Designing a small binder for the edge of a β-strand

An exposed β-strand poses a particular chemical problem: its backbone offers hydrogen bonds to almost any partner strand, so recognition must also come from side chains. Here the target was a ubiquitin-like domain-containing protein from Helotiales fungi, and the site mixed charged, polar and hydrophobic groups.

Target: MPIKLTRLLIKTHHMTSRKKISALTKAAGKYNVSVLLKVGSPPGIMLCEGVEGGRDGGKEEGGVKGWEGVVRRLRYKDIQLLEREEIPELALVRLGIREGDVLEIEEIKEFGRLLERDPGLFGWWRRGMGFVRD

Starting binder: MSEEEEREVNITFDMKLINKKGKTETPWYAFNTKKGELEELIEKAKKFFREILERNGFKELLSATYRIEDGEPKELELF

Folding the sequences together gives this model.
């Protein structure tokens, strides 16, 4: 029975609420997903990877779908799901963000530098964000 | 200008579609806006969603709805 791994890219206006960030962090642990957050000033960015959801062999709902549900129940000035992709392997884990963990980065330049360590993920991220290359 | 029209409300957009590969997608968007500006926001959102769907392509749009706060979903006519 194949395990389906999923990656989400979500953009919001900004992420400064410690209550909101705490809720997303708790959810990462609950649903056992890896989360990378761009926090502070605009834009707010959420990158999430894990088992898509549902249970291997009929076990409880979990994974990325569960975490996404928590995201949707919170309130934002604006928010959108930019990308959802089935992936062959977890890239965030290789970057040091274990399943169940959240890494917060305040500066977009540092966020991009982390992702550059995985060129495939970096390219995907830039395409999803709509960044234009010269 | 009415105080009710200045009140901020949350609006959520949900779509269900079959993409070019035949896979079902359920994209969603949410915004906080002034109640008096909802109609303008909805029209801007329709234009934005049409542009995205035309750019990316799709086989079939199964549904498109919006909801103001916890109210009833309403049909969003994109085409």
């Amino acid at each position: 029975m194949p395990i389906k791994l999923t990656r989400l890219l979500i953009k919001t206006h900004h992420m400064t609420s410690r209550k909101k960030i705490s809720a997303l962090t708790k959810a990462a642990g609950k649903y056992n997903v890896s989360v990378l957050l761009k926090v502070g000033s605009p834009p707010g960015i959420m990158l999430c990877e894990g088992v898509e959801g549902g249970r291997d062999g009929g076990k409880e709902e979990g994974g990325v779908k569960g975490w996404e549900g928590v995201v949707r129940r919170l309130r934002y000035k604006d928010i959108q799901l930019l990308e959802r992709e089935e992936i062959p392997e977890l890239a965030l884990v290789r970057l040091g963000i274990r399943e169940g963990d959240v890494l917060e980065i305040e500066e977009i330049k540092e966020f991009g530098r982390l992702l550059e360590r995985d060129p495939g993920l970096f390219g995907w991220w830039r395409r999803g964000m709509g960044f234009v290359r010269d | 200008m009415s105080e009710e029209e200045e009140r901020e409300v949350n609006i959520t957009f949900d779509m269900k579609l079959i993409n070019k590969k035949g896979k079902t997608e359920t994209p969603w968007y949410a915004f906080n806006t002034k109640k008096g500006e909802l109609e303008e926001l909805i029209e801007k959102a329709k234009k934005f969603f049409r542009e995205i769907l035309e750019r990316n392509g799709f086989k079939e749009l199964l549904s498109a709805t919006y909801r103001i706060e916890d109210g009833e979903p309403k049909e969003l006519e994109l085409f």

The binder's third strand paired with the backbone of target Lys77, Ile79 and Leu81. All structures and outcomes here were computed, and none was tested by experiment. Each round mutated the running best, initially the starting binder.

Round 1 tried p.Asn10Glu, at a first-strand asparagine that hydrogen-bonded to target Arg75 and lay against it. The binder's predicted hold loosened greatly. No reliable pose emerged, so a seemingly complementary charge was no substitute for the neutral amide.

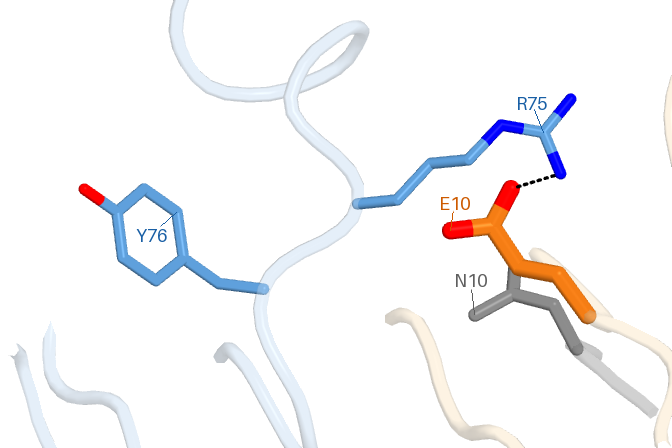
The p.Asn10Glu site near target Arg75 and Tyr76, with the old side chain gray, the new one orange and target residues blue. Only one of the repeated predictions is pictured each time, with dashes for its possible hydrogen bonds; the discussion ignores those that don't recur across predictions.

Round 2 made p.Ala30Leu, in the third strand, where alanine paired with the backbone of target Ile79. Set against the running best, the variant was a far weaker predicted binder. Its placement was uncertain; leucine may have crowded the paired strands.

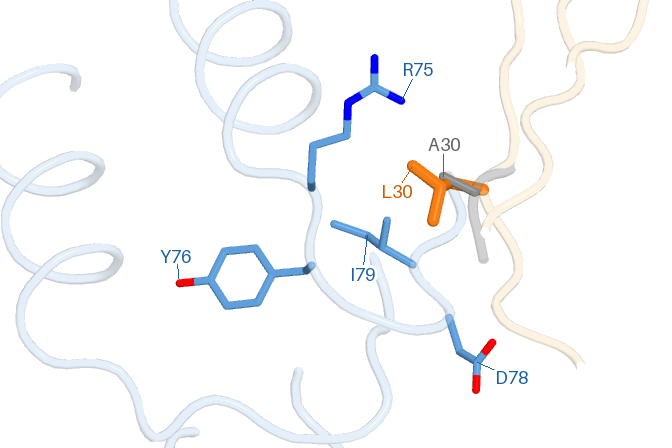
Binder p.Ala30Leu with target Arg75, Tyr76, Asp78 and Ile79.

Round 3 tested p.Ala30Thr at the same alanine opposite target Ile79. I read this as a large loss for predicted binding. Again no dependable complex formed. Threonine normally suits strands, so both results suggested little room beyond a methyl group.

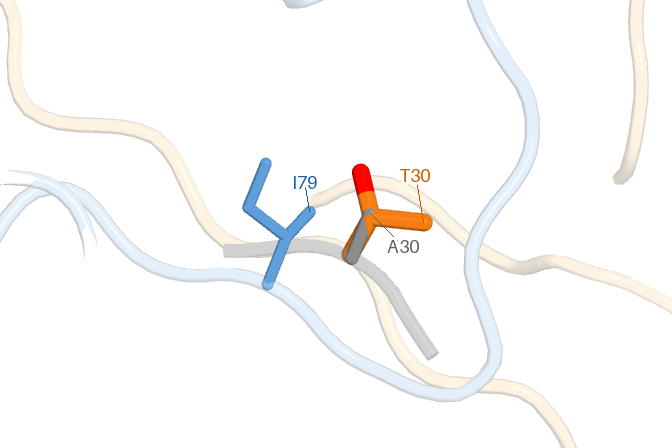
Binder p.Ala30Thr with target Ile79.

Round 4 introduced p.Trp28Phe. This third-strand tryptophan hydrogen-bonded to target Glu68, packed against Arg72, Ile79 and Leu81, and paired with the Leu81 backbone. The modelled grip slackened sharply. The pose became uncertain, perhaps because phenylalanine lacks both the breadth of the indole ring and its hydrogen-bond donor.

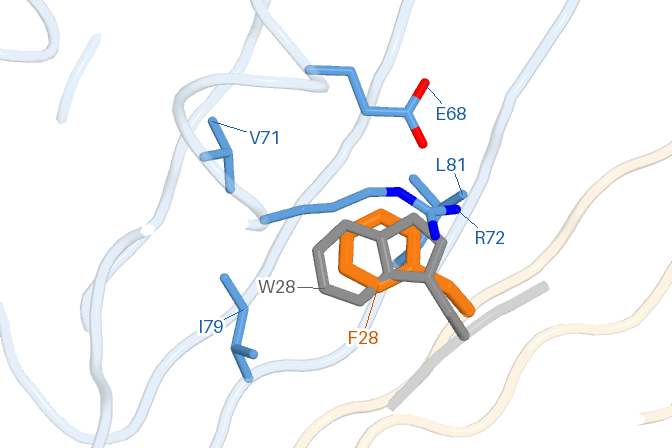
Binder p.Trp28Phe with target Glu68, Val71, Arg72, Ile79 and Leu81.

Round 5 made p.Asp14Glu, lengthening a first-strand residue that formed a salt bridge with target Arg72. The variant was predicted to bind more weakly than the running best. It had no trustworthy pose despite keeping the charge, which suggested that the carboxylate's reach mattered.

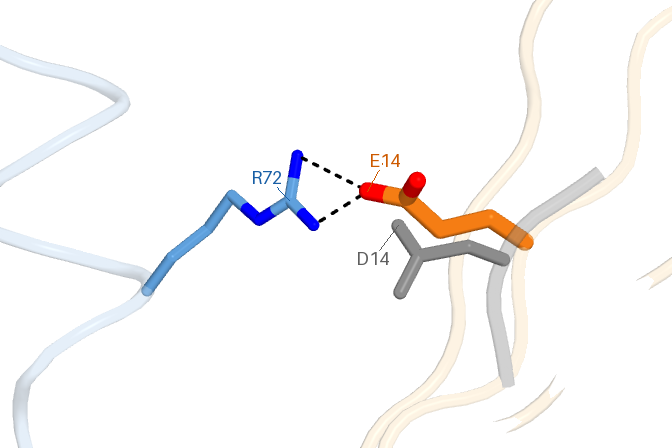
Binder p.Asp14Glu with target Arg72.

Round 6 tried p.Asn32Ile, where the third-strand asparagine rested on target Lys77 and paired with its backbone. To my eye this was a gain for predicted binding, and it became the running best. Isoleucine packed against target Arg75 and Tyr76 and made backbone hydrogen bonds with Tyr76 and Lys77. Side chains branched at the β-carbon favor extended backbones, so it may have steadied the pairing.

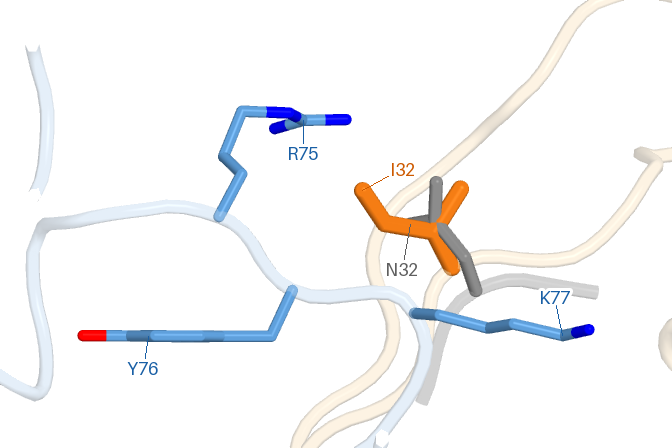
Binder p.Asn32Ile with target Arg75, Tyr76 and Lys77.

Round 7 tested p.Phe48Glu, at a first-helix residue that only grazed target Gln80. The computed hold was essentially unchanged, and the mutation was set aside. Glutamate made no lasting target contact, while binder Ile32 exchanged its contacts with target Tyr76 for packing on Lys77. The ring apparently contributed little at this stage.

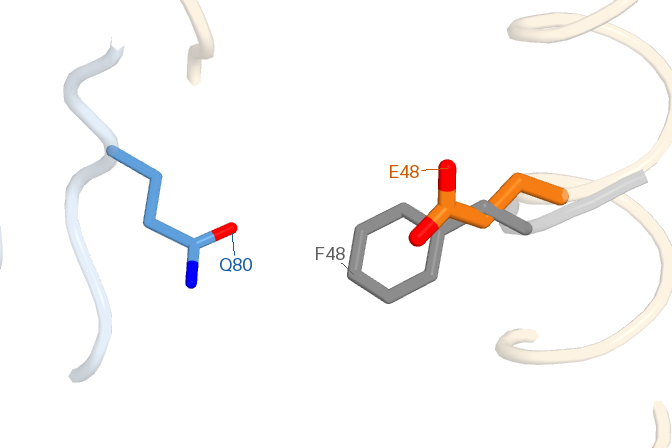
Binder p.Phe48Glu with target Gln80.

Round 8 introduced p.Thr26Asp, in a loop that brushed target Leu81 and Arg84. The variant was a roughly equivalent predicted binder and was not kept. Aspartate formed a salt bridge with Arg84, and binder Ile32 shifted as in round 7. Surface ion pairs often barely repay the cost of shedding water, which may have applied here.

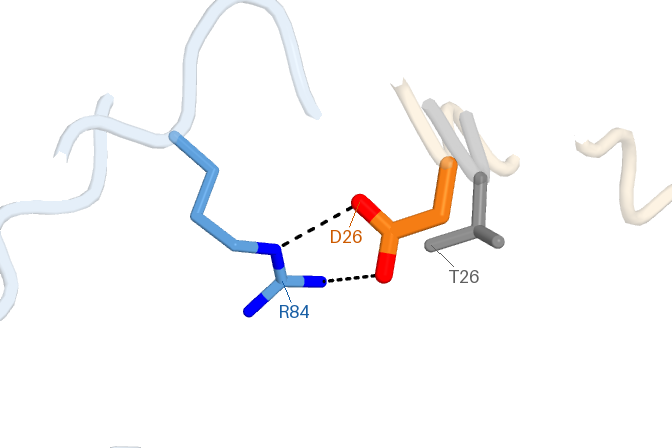
Binder p.Thr26Asp with target Arg84.

Round 9 made p.Tyr29Phe, removing the hydroxyl from a third-strand ring that lay on target Gln80. I judged it a non-event for predicted binding, and tyrosine stayed. Phenylalanine packed likewise, so the hydroxyl seemed dispensable. Binder Ile32 gained packing on target Lys77 and lost its backbone bond to Tyr76.

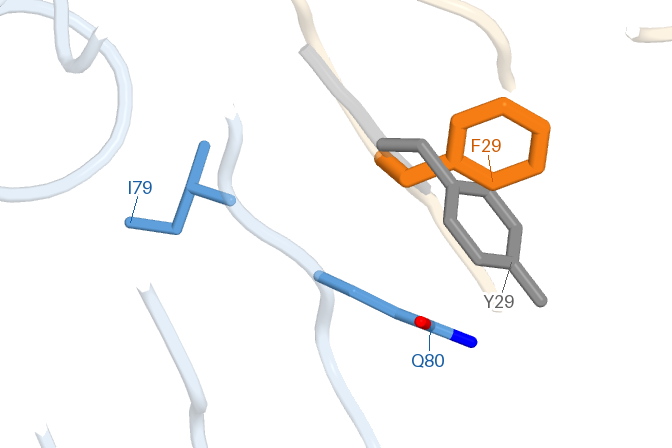
Binder p.Tyr29Phe with target Ile79 and Gln80.

Round 10 applied p.Asp14His to the aspartate bridging to target Arg72. The predicted hold loosened greatly. No credible arrangement was found. Histidine is bulkier and lacks the negative charge; together with round 5, this pointed to a need for a short acid.

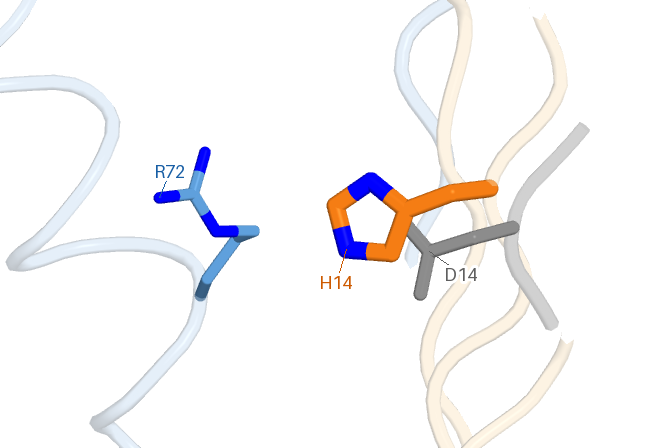
Binder p.Asp14His with target Arg72.

Round 11 tried p.Tyr29Arg at the tyrosine resting on target Gln80. The variant was a far stronger predicted binder and became the running best, with Ile32 retained. Arginine kept the Gln80 packing and added a salt bridge to target Asp78. Binder Trp28 now also packed against target Ile10, and binder Phe48 against Gln80. A long, charged side chain could plausibly serve both Asp78 and Gln80, seating the strand more snugly.

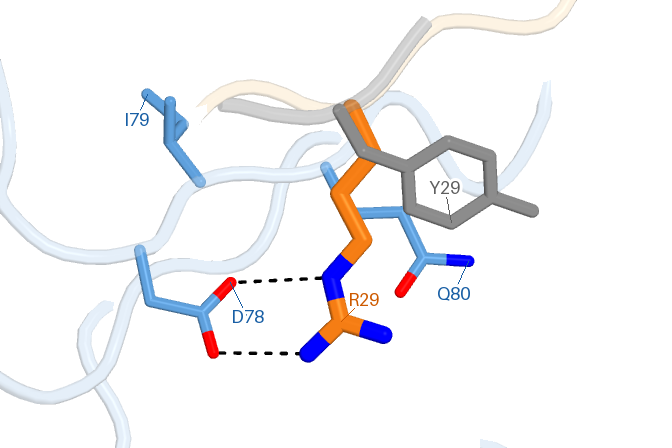
Binder p.Tyr29Arg with target Asp78, Ile79 and Gln80.

Round 12 tested p.Trp28Asp, at the tryptophan touching target Ile10, Glu68, Arg72, Ile79 and Leu81. I counted this a heavy loss for predicted binding. The binder could not be placed reliably. Aspartate presumably left the hydrophobic patch uncovered and, like phenylalanine, could not donate a hydrogen bond to Glu68.

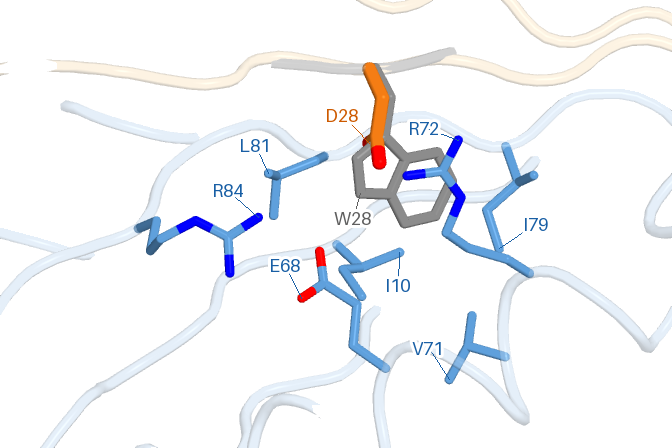
Binder p.Trp28Asp, laid onto the earlier design's pose, with target Ile10, Glu68, Val71, Arg72, Ile79, Leu81 and Arg84.

Round 13 made p.Asn56Gln, at a first-helix position without any persistent target contact. The modelled hold stayed about the same, and asparagine remained. Glutamine also stayed clear of the target, which probably explained the indifference.

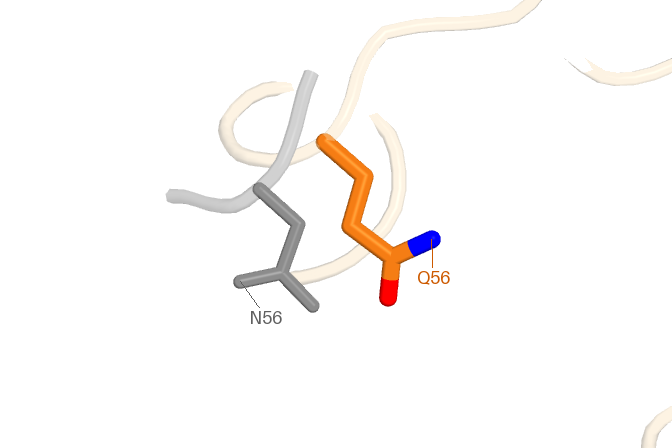
Binder p.Asn56Gln, with no target residue near enough to draw.

Round 14 introduced p.Phe31Asn, replacing a third-strand ring that packed against target Asp78. Beside the running best, the variant was a much weaker predicted binder. Its pose was unresolved. Asparagine offers less packing surface and favors strands less, and either could have mattered.

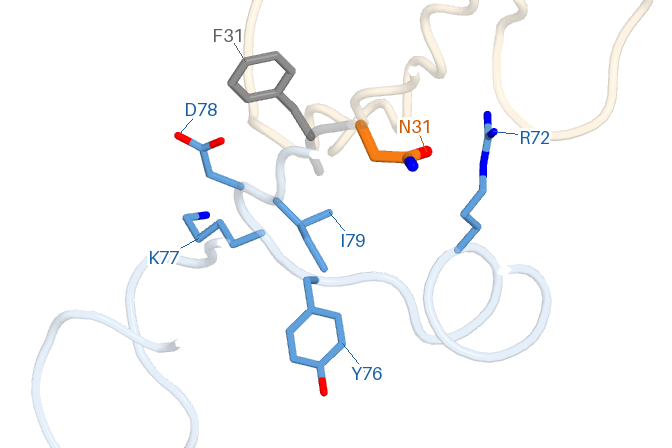
Binder p.Phe31Asn, laid onto the earlier design's pose, with target Arg72, Tyr76, Lys77, Asp78 and Ile79.

Round 15 tried p.Glu69Leu, at a loop glutamate salt-bridged to target Arg75. As I see it, this was a loss for predicted binding. Leucine scarcely reached Arg75, so the missing ion pair was the likely cause.

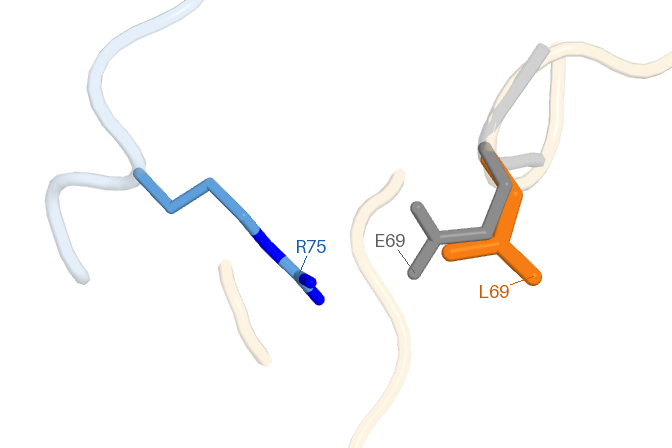
Binder p.Glu69Leu with target Arg75.

Round 16 tested p.Ile32Thr. By now the isoleucine packed against target Arg75 and Lys77 and paired with the Lys77 backbone. The predicted grip hardly changed, and isoleucine was kept. Threonine gave up the packing but paired with the Tyr76 and Lys77 backbones, adding a side-chain hydrogen bond to the Tyr76 backbone. Both residues are β-branched, so shape may have mattered more than hydrophobicity.

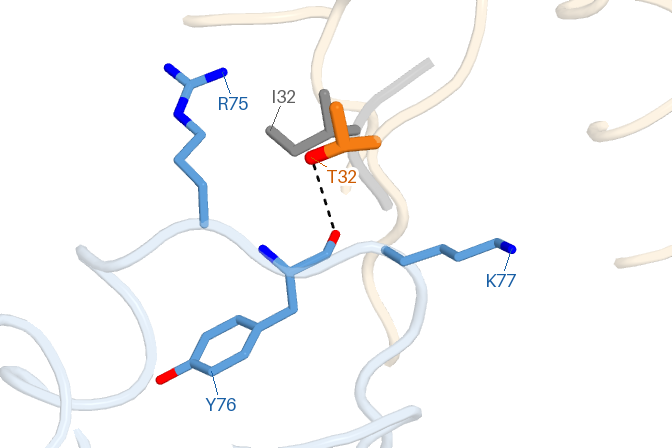
Binder p.Ile32Thr with target Arg75, Tyr76 and Lys77.

Round 17 made p.Arg29Gln, at the arginine that bridged to target Asp78 and lay along Gln80. The variant was predicted to bind far more weakly than the running best. Glutamine hydrogen-bonded to Asp78 and still packed on Gln80, but binder Trp28 lost target Ile10, and binder Phe48 lost its packing on Gln80. Like the aromatic rings, a neutral amide apparently could not match arginine's charge and reach.

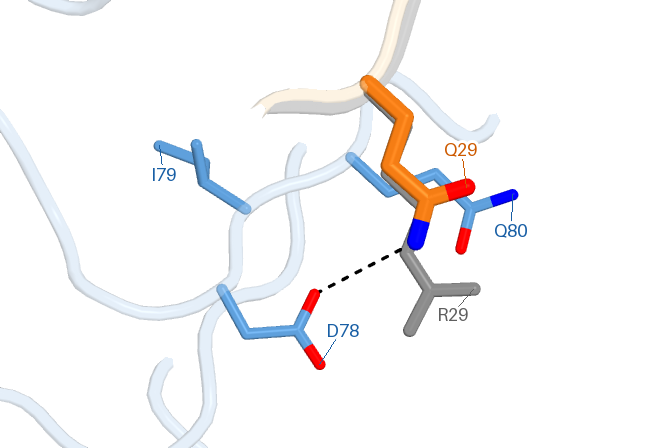
Binder p.Arg29Gln with target Asp78, Ile79 and Gln80.

Round 18 introduced p.Pro27Asp, at a loop proline in faint contact with target Leu81. I took this as a large loss for predicted binding. Aspartate touched Leu81 just as lightly, so the contacts did not explain it. Proline may have stiffened the approach to the pairing strand.

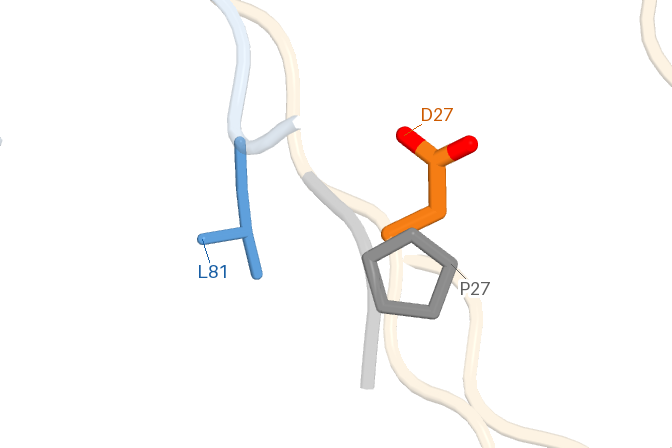
Binder p.Pro27Asp with target Leu81.

The best design overall came from round 11 and carried p.Tyr29Arg + p.Asn32Ile. Its modelled interface was well defined, and its predicted binding far exceeded that of the starting binder.

Final binder: MSEEEEREVNITFDMKLINKKGKTETPWRAFITKKGELEELIEKAKKFFREILERNGFKELLSATYRIEDGEPKELELF

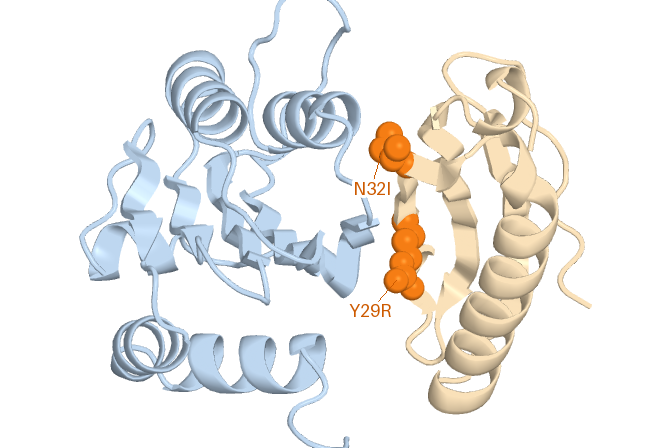
The whole final complex, with the target pale blue, the binder pale orange and the side chains that differ from the start as orange spheres.

For this target, the predictions favored a binder strand paired along target Lys77 to Leu81, with a particular side chain at each step. Binder position 28 called for tryptophan, covering the target's hydrophobic patch and bonding to Glu68. Position 29 called for arginine facing target Asp78, position 30 for a small alanine, position 31 for phenylalanine, and position 32 for a β-branched residue. Around that strand, the predictions favored a short acid at binder position 14 for target Arg72, Asn10 and Glu69 for target Arg75, and proline at position 27.

The changes to avoid were enlarging binder Ala30, shrinking Trp28 or Phe31, lengthening Asp14, and removing the charge at position 14, 29 or 69. Adding an acid near a target arginine was not enough in itself: predicted binding was about unchanged with one at binder position 26 and far weaker with one at position 10.